# Mutations of a minibinder against an Lrp/AsnC family regulator

The starting design is a 91-residue minibinder that rests its second and third helices against an Lrp/AsnC family transcriptional regulator from Pseudomonadota.

Target sequence: MNDIDRKIIALLRDNARLPISELAKKTGVSRVTLQKRIRLLESSGEIAGYTVRLKPQQDDRIRAWMSIAVEGNKAAAIIQDLRGEPAIATLHTTNGRWDILVEIHCDTLGKFDSLLGRIRRIPGVANSETSILLSTRKV

Starting binder sequence: SDAEVRRQFEEIVRLAREHGASLALIIFKLFGYVITNDENVEYVDDGFTVRAGRDTYTVTVGGRTFTFTRADVYLLVVLFDELREAERRAQ

Co-folded model of the target and the binder:
Amino acid sequence: MNDIDRKIIALLRDNARLPISELAKKTGVSRVTLQKRIRLLESSGEIAGYTVRLKPQQDDRIRAWMSIAVEGNKAAAIIQDLRGEPAIATLHTTNGRWDILVEIHCDTLGKFDSLLGRIRRIPGVANSETSILLSTRKV
Amino acid sequence: SDAEVRRQFEEIVRLAREHGASLALIIFKLFGYVITNDENVEYVDDGFTVRAGRDTYTVTVGGRTFTFTRADVYLLVVLFDELREAERRAQ
Repeated sequence: MNDIDRKIIALLRDNARLPISELAKKTGVSRVTLQKRIRLLESSGEIAGYTVRLKPQQDDRIRAWMSIAVEGNKAAAIIQDLRGEPAIATLHTTNGRWDILVEIHCDTLGKFDSLLGRIRRIPGVANSETSILLSTRKV
Repeated sequence: SDAEVRRQFEEIVRLAREHGASLALIIFKLFGYVITNDENVEYVDDGFTVRAGRDTYTVTVGGRTFTFTRADVYLLVVLFDELREAERRAQ
């Protein structure tokens, strides 16, 4: 990936709806060349997709990390269950004493408590530990 | 009693506002201790302290200390969710 491609990605990260004419102005590269480079980045998978960033609800959301230990070979079934859970923002496999790590975003503490109970009852969940994020001191 | 817990919640809200303490952090930490079943720990932050004892949980804010059972904390969670919903509607 060359320096022009990196600059294009940086500008699109900031604003993916930036008009091609503005990208050309900011990069010093022709519109035709930009369209070719962007298409190549998309087709190669360097740009895997686009999404929207929603305005955060300050202080309204419960954010937490939950570590999950899994019995034997049940990880695949548990992961499939968790993938269907809208409150799980990210889902990871890990090493060490924990097997799965999830980031949870809930609108209310009541919904959060219900989710924890449901996850603990999934067959094969051996143990779990949850850390509620209180304040963010660095981003 | 639920009525007493509600009165204490309202006083904690008032004191947190007056003393620049975060109500959200107070409730999150209090509930966090309940769900982890911690004992003999405390958390100190800007304008408040939360402690988990053996069978009780305490909040100190504005020089006042409030003591809650585990069941009381679950009621505080409900009251907090209601307050946040009311605030969202007022916007």

From binder helix 2, L25, F28, K29, F31 and I35 cover a largely hydrophobic surface that includes target I62, L109, F112, I132 and L134. Binder Y43, on strand 1, also reaches L134. From helix 3, V77, F80 and D81 gather around target L109, with D81 hydrogen bonding to the backbone of L109 and G110.

All structures and binding outcomes here are computed, and none is measured. Each mutant is built on, and compared with, the best design so far, called the template.

## F28L and T36N

Together, the F28L and T36N mutations are predicted to boost affinity for the target. Binder L28 gives up the phenylalanine's contact with target I62 but keeps L109, I132 and L134. Where T36 only grazes target T130, N36 lies against it and hydrogen bonds to its backbone. Binder I35 also gains a backbone hydrogen bond with target R120, and binder Y74 meets target D113. The new bonds plausibly help, although this pair cannot apportion credit. Both mutations enter the template.

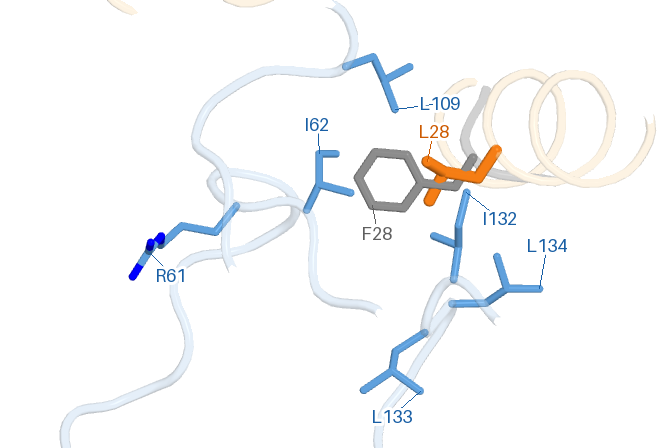
F28L near target I62, L109, I132 and L134, with the old side chain gray, the new one orange and target residues blue. Dashes in these pictures mark polar contacts in a single prediction; some don't hold up in repeat predictions, and the text doesn't count them.

## F31Y

Modelled binding of the target improves after F31Y. The ring stays against target L109, F112 and D113, adds a hydrogen bond to D113 and reaches I132, which binder I35 releases. Tyrosine seems suited to this border between nonpolar and charged surface, since its hydroxyl offers the carboxylate a partner. Y31 is carried forward.

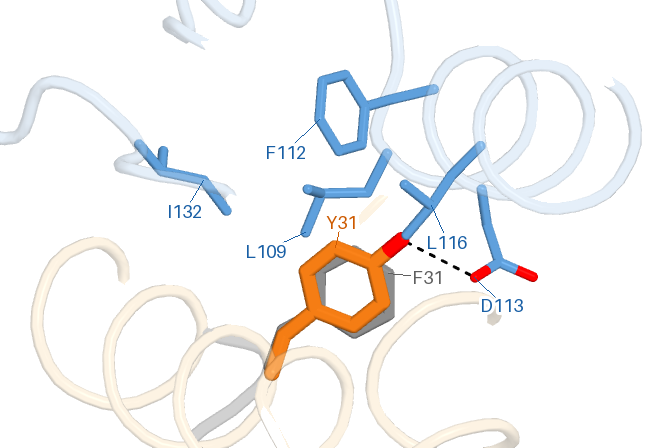
F31Y among target L109, F112, D113 and I132.

## I35Y and V77Q

The mutant with I35Y and V77Q is predicted to behave as a severely compromised binder. In the template, I35 sits against target L116 and T130, and V77 against target L109. The mutant cannot be placed reliably on the target, so its contacts are unknown. Crowding by tyrosine or a polar amide beside leucine could each be responsible. The template stands.

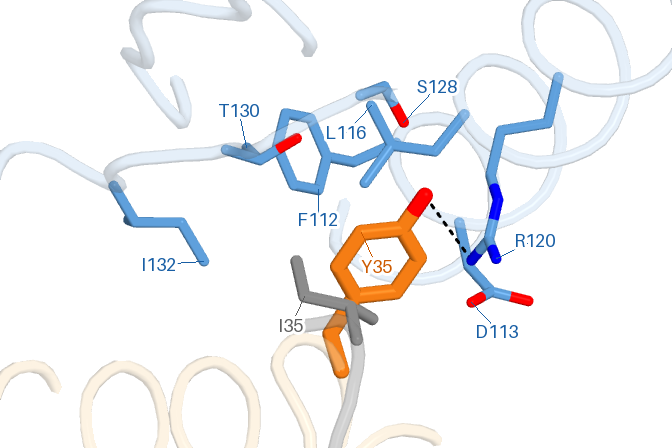
I35Y with target F112, L116, R120 and T130.

## R88Y

If the binder takes on R88Y, its engagement with the target is expected to be preserved. R88, on helix 3, only brushes target D60, and tyrosine finds no lasting partner. There appears to be little to lose here, and the template keeps R88.

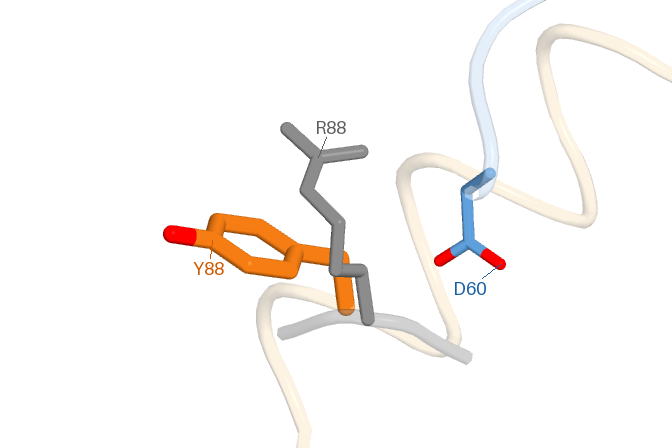
R88Y shown with target D60.

## E4V

The binder is altered by E4V, and its computed grip on the target stays as it was. Neither side chain at this helix 1 position makes sustained contact with the target, which probably explains the indifference. The mutation is not retained.

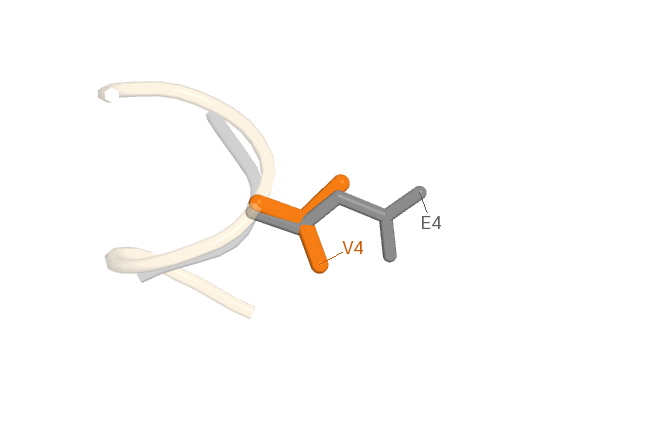
E4V, with no target residue close enough to draw.

## L25K

The L25K mutation raises predicted affinity for the target. Lysine keeps leucine's contact with target L134, while binder Y43 returns to that residue and binder K29 leaves it. The new positive charge lies near target R137, which would ordinarily be unfavorable, so the contacts do not readily explain the gain. K25 joins the template.

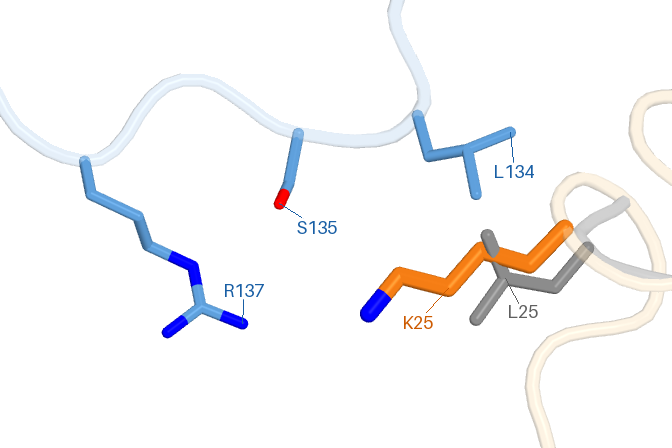
L25K beside target L134, S135 and R137.

## V77W

Modelled binding deteriorates sharply after V77W. Tryptophan touches target L109, as valine does, and even adds a hydrogen bond to its backbone. These contacts alone do not account for the loss, but the large indole may be hard to accommodate where helix 3 meets the target. The mutation is dropped.

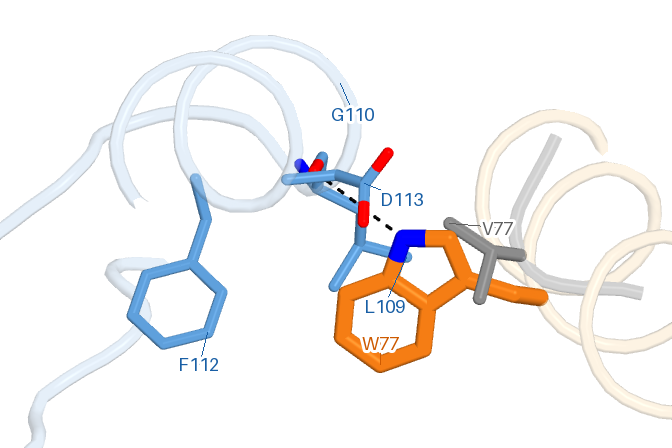
V77W near target L109, G110, F112 and D113.

## A24R and V77I

The mutant with A24R and V77I is predicted to behave as an improved binder. A24 has no stable partner, whereas the long arginine reaches a target loop, resting on D60 and hydrogen bonding to the backbone of D60 and R61. Binder I77 keeps valine's contact with target L109 and extends to D113. Either mutation could outweigh the packing lost between binder K25 and target L134, and between binder R84 and target D60. Both are carried forward.

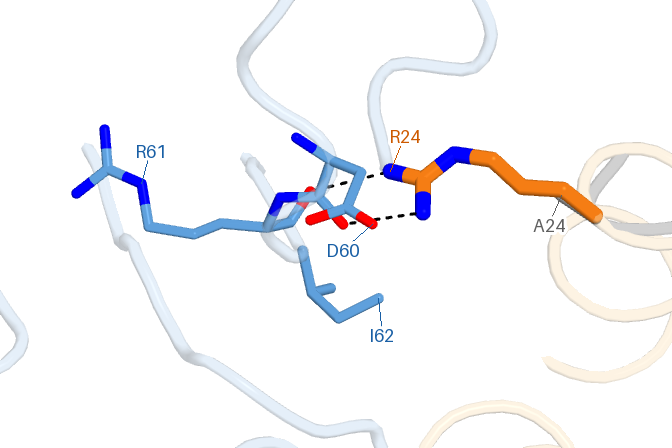
A24R alongside target D60, R61 and I62.

## R24Y

If the binder takes on R24Y, its engagement with the target is expected to be impaired. Tyrosine settles against target I62 and forfeits the hydrogen bonds to the D60 and R61 backbone. This suggests that arginine's bonds to the loop are worth more than an added hydrophobic contact. R24 stays.

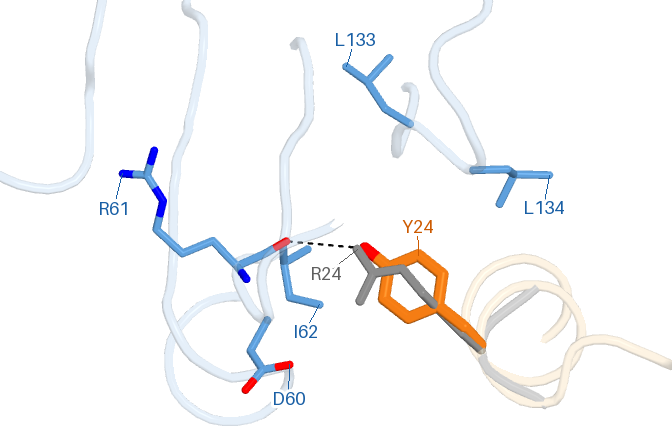
R24Y near target D60, R61 and I62.

## E10D and I77A

The binder is altered by E10D and I77A, leaving its computed grip about the same. Position 10 stays off the interface with either acid. A77 still touches target L109, though it no longer reaches D113. Position 77 thus appears to tolerate a small side chain, which hints that R24 supplies much of the gain seen with A24R and V77I. The template is unchanged.

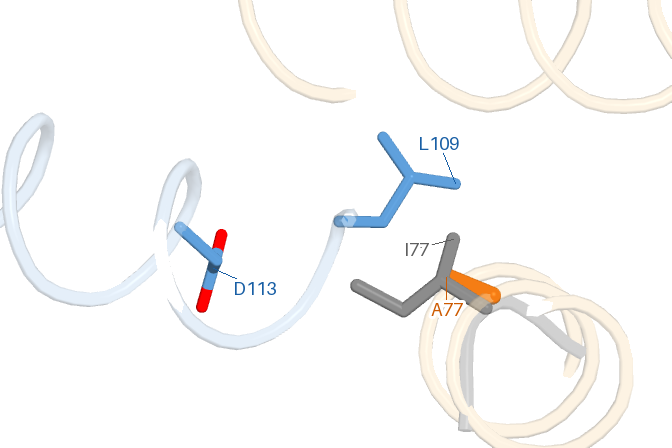
I77A facing target L109 and D113.

## I35M

The I35M mutation severely compromises predicted affinity. Methionine keeps isoleucine's contacts with target L116 and T130 and the backbone hydrogen bond with R120, and adds F112 and I132. Elsewhere, binder I77 loses target D113 and binder R84 settles against target D60. The contacts offer no clear cause, although a long, flexible chain may fit less well than a compact, branched one. The template retains I35.

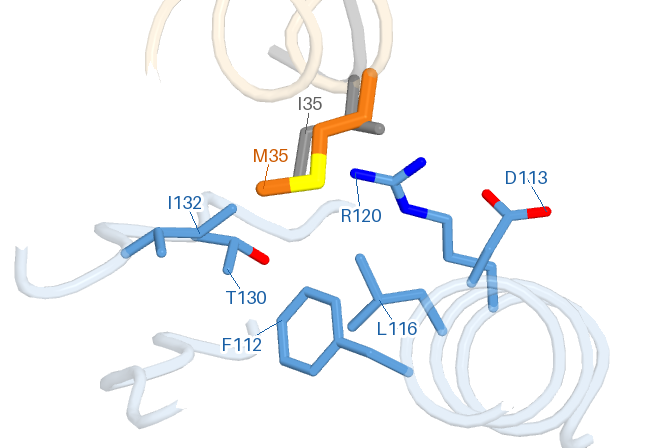
I35M among target F112, L116, T130 and I132.

## L28V and Y74Q

Modelled binding remains comparable after L28V and Y74Q. The shorter V28 loses target L109 but holds I132 and L134, and Q74 only skims target D113, where tyrosine lies against it. Binder K25 regains target L134. The weakened contacts seem dispensable or compensated, and neither mutation is adopted.

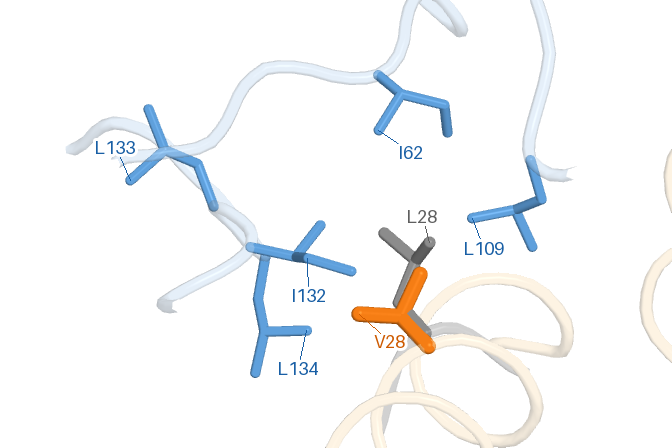
L28V with target L109, I132 and L134.

## G32Q

The G32Q mutant is predicted to behave as a binder equivalent to the template. Glycine hardly reaches target I132, while glutamine rests on it and hydrogen bonds to its backbone. The cost of ordering and desolvating a flexible polar side chain may cancel that benefit. G32 remains.

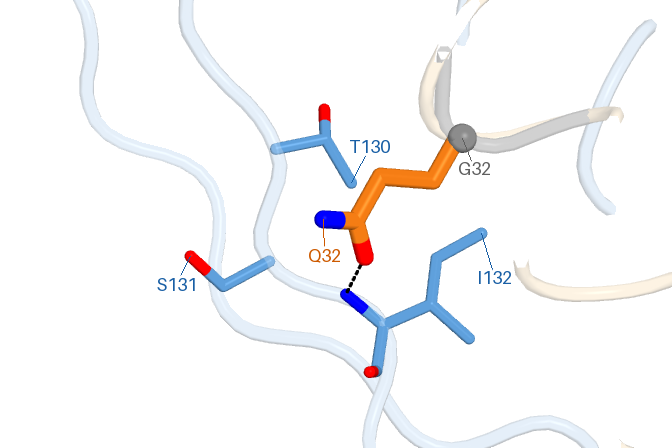
G32Q beside target T130, S131 and I132.

## L28F

If the binder takes on L28F, its engagement is expected to be preserved. Restoring the starting phenylalanine recovers target I62 alongside L109, I132 and L134, while binder R84 loses its hydrogen bond to the target D60 backbone. Position 28 seems to accept several hydrophobic shapes, making T36N the likelier source of the gain it shares with F28L, although the surrounding sequence now differs. The template keeps L28.

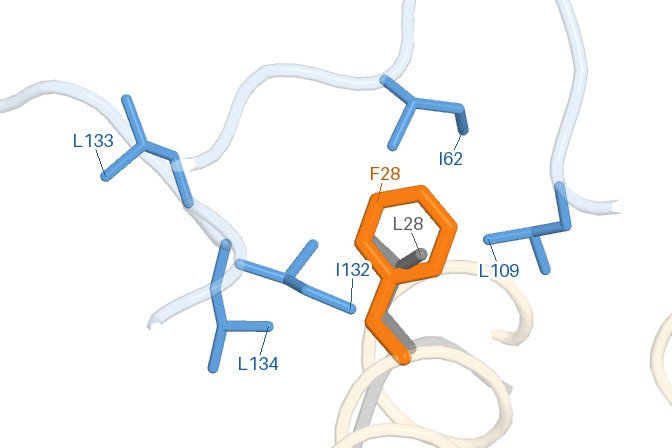
L28F among target I62, L109, I132 and L134.

## N36S and D81Q

The binder is altered by N36S and D81Q, and its computed grip loosens greatly. S36 loses the hydrogen bond to the target T130 backbone. Q81 touches only target T108, giving up aspartate's bonds to the backbone of L109 and G110. Hydrogen bonds from binder R24 to target D60 and from binder I35 to target R120 also disappear. Losing anchors in both helices probably explains the decline, but their shares cannot be separated. Neither mutation is kept.

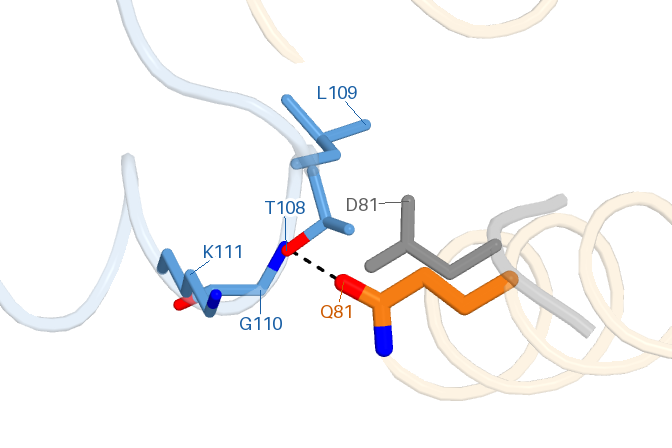
D81Q near target T108, L109 and G110.

## I77W and R84W

The I77W and R84W mutations cut predicted affinity steeply. W77 trades target D113 for F112 and hydrogen bonds to the L109 backbone. W84 merely leans on target D60, whereas arginine forms a salt bridge with it and hydrogen bonds to the backbone of D60 and D107. That loss may matter, but tryptophan at 77 is already damaging alone in an earlier template, so the cost of R84W is uncertain. Both are set aside.

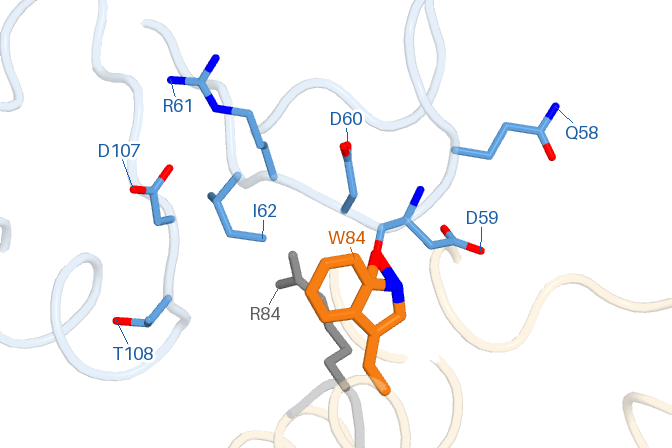
R84W with target D60, R61 and D107.

## K29Q and I35V

Modelled binding holds about level after K29Q and I35V. Position 29 makes only glancing contact with target L134 in either form. V35 loses target T130 but keeps L116 and the backbone hydrogen bond with R120. Valine, like isoleucine, branches at the beta carbon, supporting the idea that this site prefers a compact shape. The template does not change.

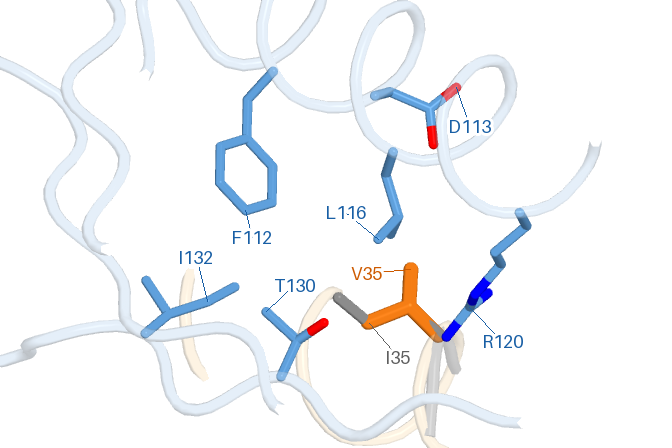
I35V near target L116, R120 and T130.

## I27F and D81N

The mutant with I27F and D81N is predicted to behave as a much weaker binder. F27 loses isoleucine's faint contact with target L109. N81 only grazes target T108 and L109, with no backbone hydrogen bonds, and several other contacts shift. Asparagine is about the size of aspartate, so the negative charge may be what suits the backbone amides at the start of this target helix. A disturbance from F27 cannot be excluded. Both mutations are discarded.

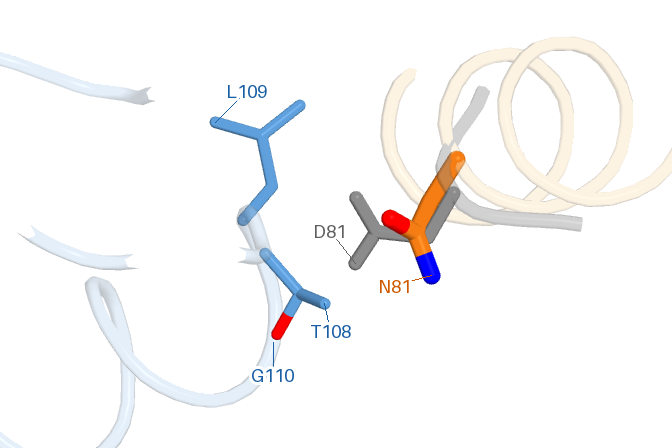
D81N beside target T108, L109 and G110.

## I27Q and I77V

If the binder takes on I27Q and I77V, its engagement is expected to weaken. Q27 makes fuller contact with target L109, while V77 keeps L109 but loses D113. Binder Y74, F80 and D81 lose packing against target D113, L109 and T108, respectively, although binder R88 gains a salt bridge with target D60. Since even alanine is tolerated at 77, the polar Q27 is the likelier cause, perhaps by unsettling helix 3. The template stands.

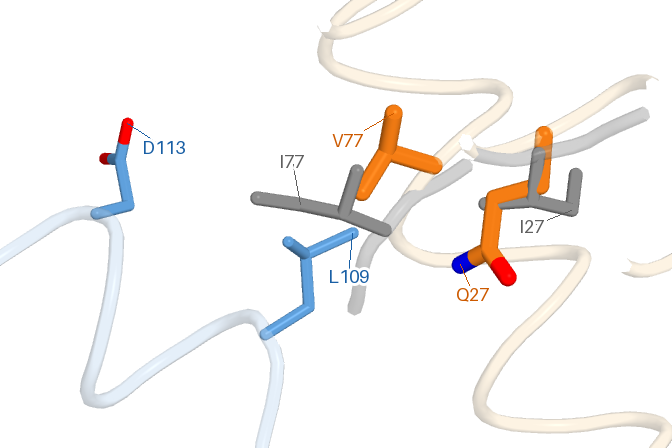
I77V and I27Q with target L109 and D113.

## The final design and what the target favors

The best design carries A24R, L25K, F28L, F31Y, T36N and V77I. It is predicted to bind far better than the start, with a confidently modelled interface.

Final binder sequence: SDAEVRRQFEEIVRLAREHGASLRKIILKLYGYVINNDENVEYVDDGFTVRAGRDTYTVTVGGRTFTFTRADVYLLIVLFDELREAERRAQ

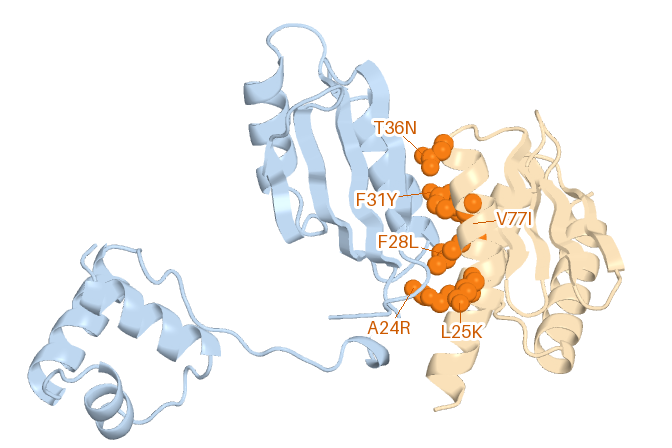
The whole final complex, with the target pale blue, the binder pale orange and side chains that differ from the start as orange spheres.

The predictions favor a fitted hydrophobic center over target L109, F112, L116, I132 and L134. Binder position 28 accepts leucine, phenylalanine or valine, and position 31 prefers tyrosine to phenylalanine, probably for its bond to target D113. Position 35 suits isoleucine or valine, and position 77 a small or medium aliphatic side chain. Binder Y43 and F80 complete this surface, though neither is varied here.

Around that center, the predictions favor polar side chains that bond to the target backbone: binder R24 to D60 and R61, N36 to T130, D81 to L109 and G110, and R84 to D60 and D107. Of these, only R24 is tested alone. Lysine is also favored at binder position 25, for unclear reasons.

The clearest things to avoid are methionine at 35, tryptophan at 77 and tyrosine in place of R24. Paired mutations also caution against replacing D81 or N36, tyrosine at 35, and glutamine at 27 or 77. Extra contacts do not by themselves raise predicted affinity, so the safer choice is a compact center with its surrounding hydrogen bonds intact.